The site on this DUF1857 domain-containing protein from Eurotiales mixes aromatic and aliphatic side chains with charged groups and exposed loop backbone. A binder has to cover the greasy surface while paying for any polar group it pulls out of water. Every structure and binding effect described here is computed rather than measured.

Target sequence: MVLITTATTTPVNPPGAQPILTHAELWATLVSKARHPEPFVSAIERSRIIHEHADGLTRSVLFKGQDKEIEEEIRYIGSTTVDFFVSTGQHITNTISGGDSGDPADLYLTFTFEWPHPDVEAGSQQEEELRGRYAAMGRQVVPHTVAVARERIIQEEESSTNLRSRQDALHELTAGGGLRGNR

Starting minibinder sequence: MDYDKMSMEELGKELEYLDNHNGPSEDFSKVFKALRKKGATDQDIDFILFLMDSGVAEMFAKYFNR

Predicted starting complex, target first:
Amino acid sequence: MVLITTATTTPVNPPGAQPILTHAELWATLVSKARHPEPFVSAIERSRIIHEHADGLTRSVLFKGQDKEIEEEIRYIGSTTVDFFVSTGQHITNTISGGDSGDPADLYLTFTFEWPHPDVEAGSQQEEELRGRYAAMGRQVVPHTVAVARERIIQEEESSTNLRSRQDALHELTAGGGLRGNR
Amino acid sequence: MDYDKMSMEELGKELEYLDNHNGPSEDFSKVFKALRKKGATDQDIDFILFLMDSGVAEMFAKYFNR
């Protein structure tokens, strides 16, 4: 019996990133996907929340092509970590951490994975191959999650910009004066 | 489409296509059945489901290309 573990980290706001994601914005994305994954994952046919409370939820998910639902217990640890316990035995965390600069934008997203393999021998070639696959997956999944969060904020900013532009146009139309061109 | 004639790698590419095009559940089921016929284990299927949940469909074909 072996428990295969991997962890992958990506910077949230690498050089050139725009818009800059805040901790709260990234956290909201993680919670939104936990509560309602279908808009994020086309391969999910349906999901439902079994139990929900302030500190987490239990959900059931049916994937396309499968006939049995997978149950997940999800726990929020402050606004730092989303903790997933999957009924098939996997344990996953999504953690938002700061770097050492003290800059609020100096953020990292780390996923940890625990994959139980009762039929795999510790130290075997099969264990090493599986660990390599899980590490490769993490290198794709973690940056993808940040990209999804950034896309959400881009969409929200475009919507707010369009609304603000209409409000600014209306305000300029109703302001009248024009003699206070600065400020 | 005759999935039983496809290689494991071709079936992985078909999963990527289905995932990217919101394919129907019936086609996913046929691909999973074909993968199992070619020796895909429950462990392989669990990992594929996780890739689907994670939104990294481009990994499907690479998973089987070995």

The 66-residue binder lays its third helix across target F63, W115 and M137, while its first two helices and their connecting loop meet the target loops around S42 and K64. Each variant is built on the best design so far, the template, and compared with it. Substitutions always refer to the binder.

F32T, in helix 2, is predicted to diminish binding. The phenylalanine rests against target G65, where the absence of a side chain exposes the backbone. A short threonine may be unable to cover that surface, though the variant gives no reliable model to check.

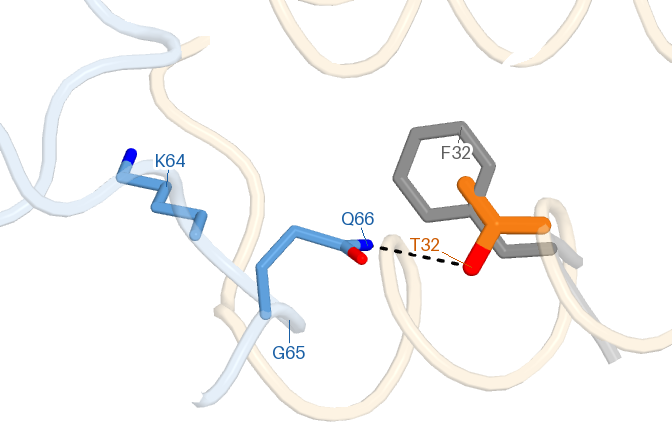
F32T near target K64, G65 and Q66, with the old side chain in gray, the new one in orange and target residues in blue. The close-ups each come from a single predicted structure, whose polar contacts are dashed; the description keeps to bonds found in a majority of the models.

With N22H and F28N together, predicted affinity is far lower. In the template, loop residue N22 hydrogen-bonds to target K64, and F28 in helix 2 lies against the same lysine. Disturbing both may loosen the hold on that loop, but the new arrangement is uncertain and the two effects cannot be separated.

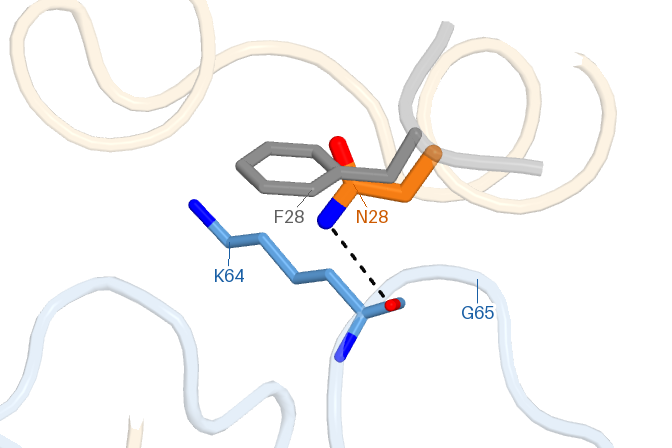
F28N beside target K64 and G65.

Q43F, in helix 3, leaves predicted binding essentially unchanged. The glutamine hydrogen-bonds to target H117, whereas the phenylalanine touches H117, W115 and Y134. New aromatic contact seems to offset the lost bond, along with a lost contact between binder Y63 and target R133.

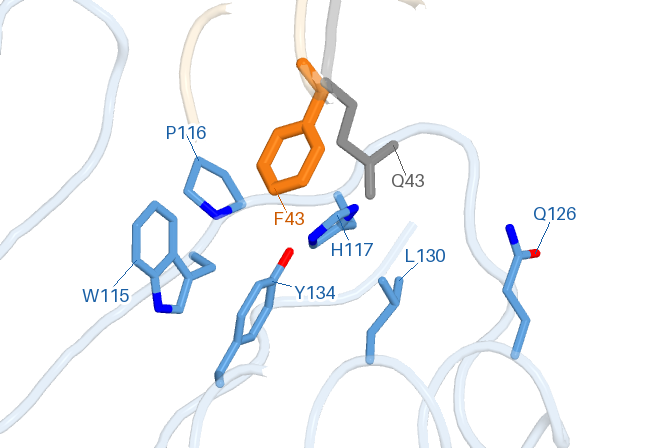
Q43F with target W115, H117 and Y134.

The variant carrying F32L and F47N scores about level with the template. L32 meets target Q66 instead of G65. In helix 3, F47 lies against target W115, Y134 and M137; the asparagine keeps W115 and hydrogen-bonds to Q90, H117 and Y134. This part of the site apparently accepts a polar residue that finds partners, at least alongside L32.

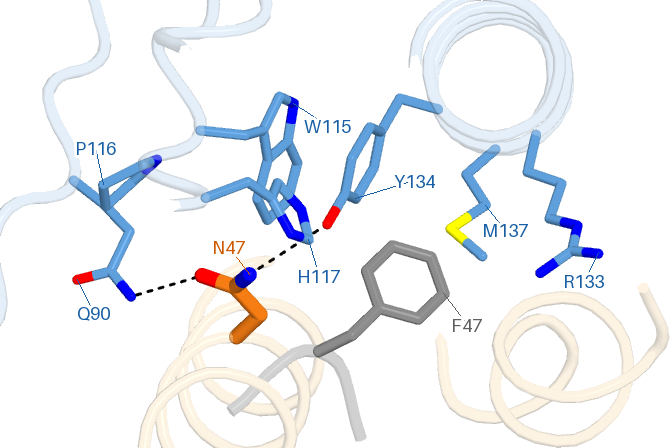
F47N among target Q90, W115, H117, Y134 and M137.

I45H makes no appreciable difference to predicted affinity. The isoleucine in helix 3 only grazes target Q66, and the histidine forms a hydrogen bond to it. Such a peripheral bond probably gains little over bonding to water.

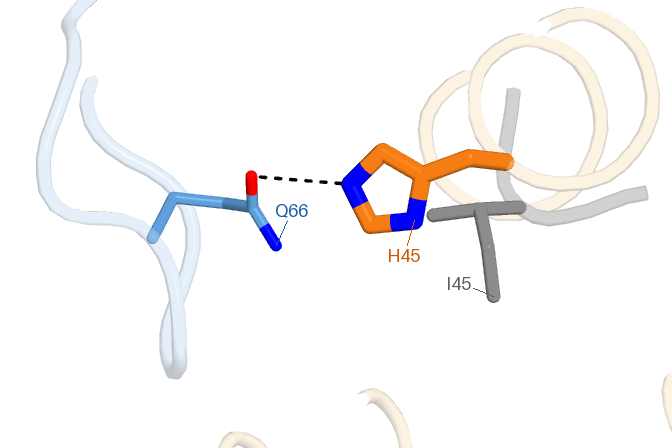
I45H next to target Q66.

When D53Q is paired with Y63H, predicted binding is again about the same. D53, in helix 3, sits close to the like charge of target E72. Glutamine replaces that repulsion with a hydrogen bond, keeping the contact with target F63 and the backbone bond to K33. Meanwhile H63, in helix 4, nearly loses the tyrosine's contact with target R133. Either both effects are small or they cancel.

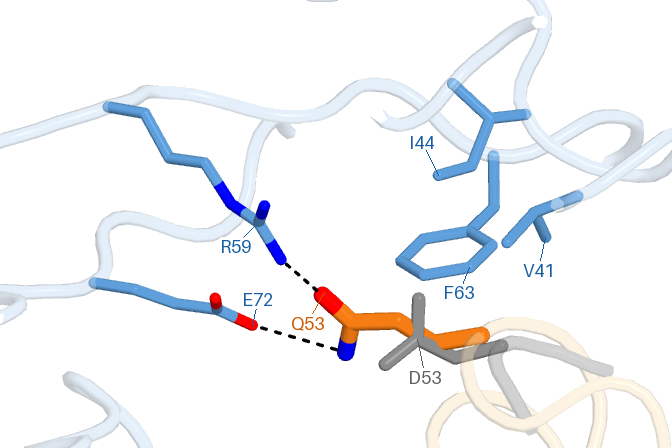
D53Q with target R59, F63 and E72.

F28I is predicted to destabilize the complex. This isolates the ring that lies along target K64, and suggests that hydrophobicity alone is insufficient there. A flat aromatic face may suit the lysine better than a branched chain does, although the variant cannot be placed with confidence.

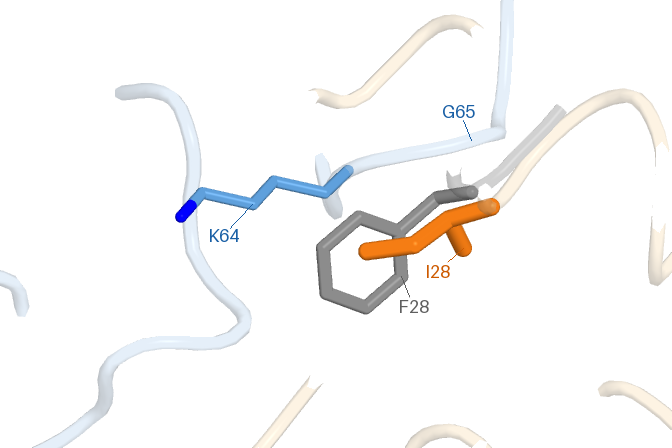
F28I beside target K64 and G65.

D19K, in helix 1, is predicted to boost binding, and this variant becomes the template. The lysine keeps the backbone hydrogen bond to target S42 but gives up the aspartate's side-chain bond. Elsewhere, binder D46 gains a hydrogen bond to target Q90. The local contacts do not explain the improvement.

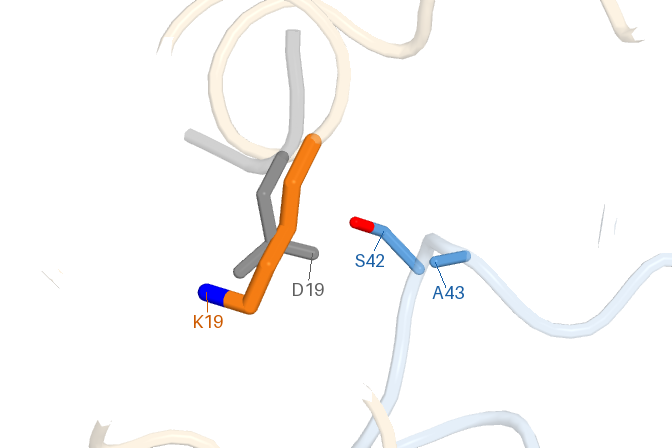
D19K near target S42 and A43.

L49Q sharply reduces predicted binding. The leucine, in helix 3, nestles against target F63 and Q66. No dependable model of the variant emerges, but an amide pressed against the F63 ring would plausibly shed water without adequate compensation.

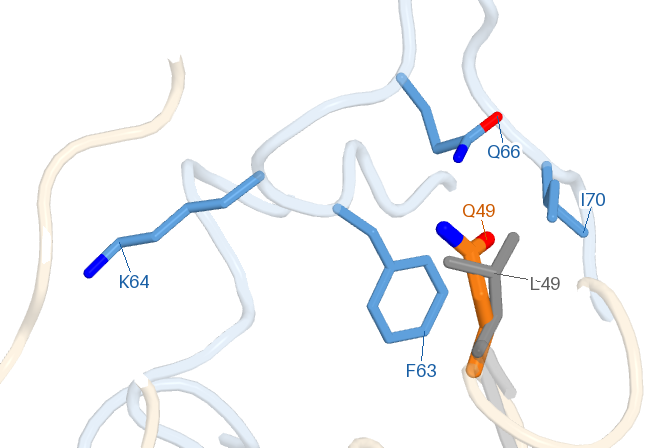
L49Q with target F63, Q66 and I70.

Combining L49I with F50M gives a lower predicted affinity. I49 keeps the leucine's partners, but M50 retains only target M137 from the phenylalanine's set of I92, F113, W115 and M137. The binder shifts, losing its backbone bonds to target S42 and K64. The missing ring is the likelier cause, though the isoleucine's branching could contribute.

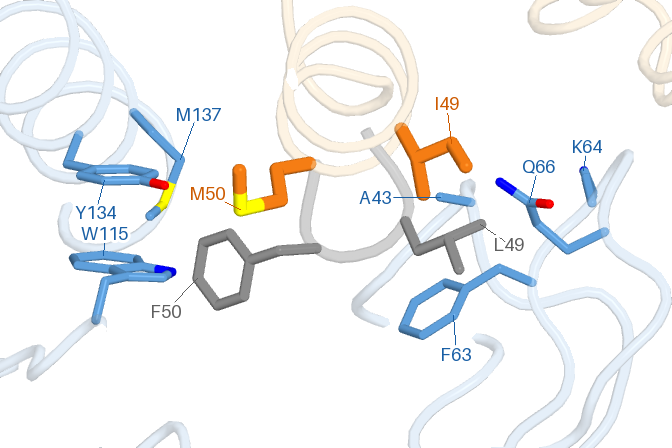
F50M and L49I with target F63, Q66, W115 and M137.

The pair S25L and L51I scores below the template. In helix 2, S25 hydrogen-bonds to the backbone of target G65, which the leucine side chain cannot do, although it still touches K64. I51, in helix 3, makes fuller contact with target M137. The binder nevertheless moves, and its hydrogen bonds to S42 and K64 disappear. The serine may help hold this edge in register, but neither substitution is tested alone.

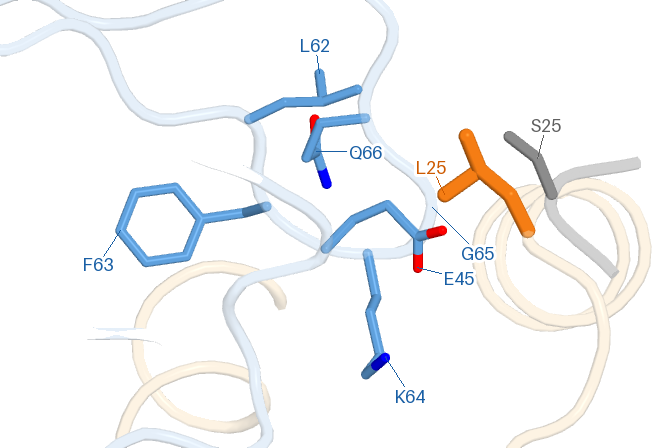
S25L near target K64, G65 and Q66.

K19D together with D46N is predicted to stabilize the complex, and both are carried forward. D19 recovers its side-chain bond to target S42. N46, in helix 3, stays against target T88 without the aspartate's bond to Q90, and binder G55 gains a backbone bond to target H144. The new template differs from the start only by D46N, so that substitution accounts for the net gain so far. A neutral amide may be cheaper to bury here than a carboxylate.

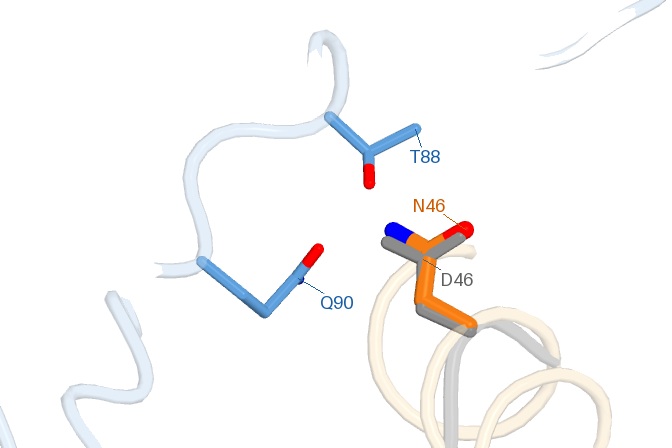
D46N beside target T88 and Q90.

F47L with M59R is predicted to diminish binding greatly. F47 covers target W115, Y134 and M137, while M59 in helix 4 touches M137 and Q140. Leucine offers neither the ring nor the hydrogen bonds that asparagine made, and arginine brings a charge toward M137. Either could be responsible, and the variant's placement is too uncertain to say.

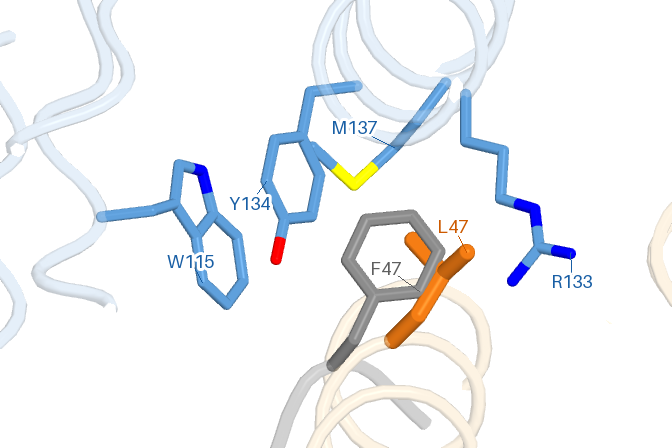
F47L with target W115, Y134 and M137.

With D53M, predicted affinity is much higher, and the methionine joins the template. The aspartate forms a salt bridge with target R59 but also sits near E72. Methionine keeps the backbone bond to target K33 and the contact with F63, and extends against P37, I44, V61 and R59. Binder F50 also reaches target V141. Since the earlier variant with neutral glutamine showed no gain, filling this largely hydrophobic pocket probably matters more than removing the charge.

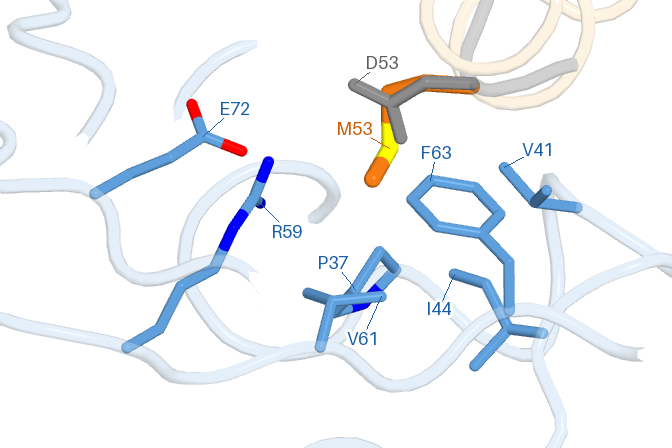
D53M among target P37, I44, R59, V61, F63 and E72.

S29K combined with M53D scores far below the template. K29, in helix 2, keeps the serine's contact with target G65 and adds a salt bridge to D67. D53 regains its bridge to target R59, but vacates the pocket and faces E72 again. Undoing the previous gain could explain the drop, and the new salt bridges do not make up for it. The lysine's own effect is unknown.

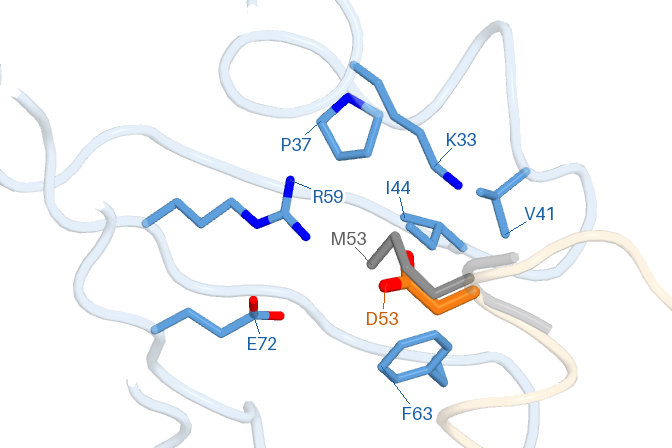
M53D with target P37, I44, R59, F63 and E72.

After D19T, predicted binding is practically unchanged, so the template keeps D19. Threonine preserves the backbone bond to target S42 and loses the side-chain bond. As with lysine, that bond appears dispensable.

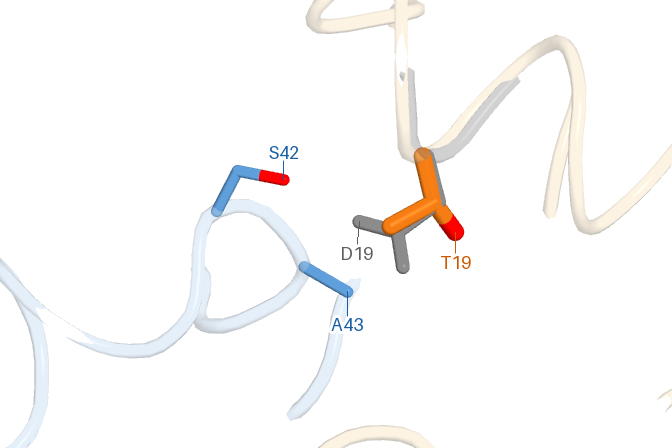
D19T near target S42 and A43.

The best design overall carries D46N and D53M. It scores far above the start, and its interface is modelled with confidence.

Final sequence: MDYDKMSMEELGKELEYLDNHNGPSEDFSKVFKALRKKGATDQDINFILFLMMSGVAEMFAKYFNR

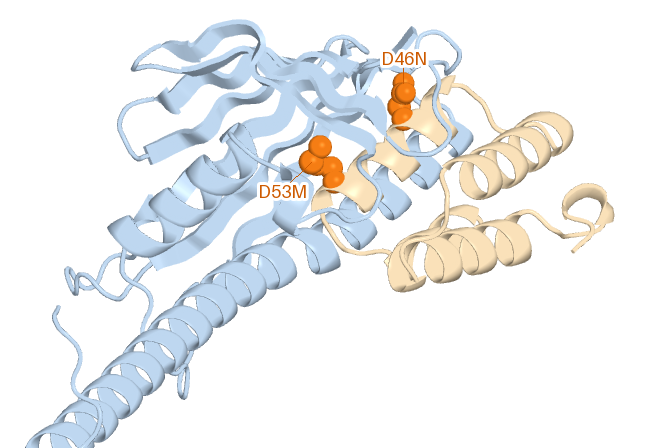
The final complex, with the target in pale blue, the binder in pale orange and the side chains that differ from the start as orange spheres.

For this target, the predictions favor a hydrophobic face on binder helix 3. Position 53 does best with a long nonpolar side chain reaching target P37, I44, V61 and F63, and position 49 with leucine against F63. Phenylalanine at 50 appears suited to I92, F113 and W115, while neutral asparagine is preferred to aspartate at 46. The target's K64 loop favors an aromatic ring at binder position 28 and something larger than threonine at 32. Evidence from paired substitutions also supports keeping N22, S25 and M59, with phenylalanine or a well-partnered asparagine at 47. Positions 19, 43 and 45 are more forgiving.

The predictions argue against a carboxylate at 53, a polar amide at 49, and trading the rings at 28 or 50 for aliphatic chains. An added hydrogen bond or salt bridge is not in itself a sign of improvement; the largest predicted gain here gives up a salt bridge and fills a pocket.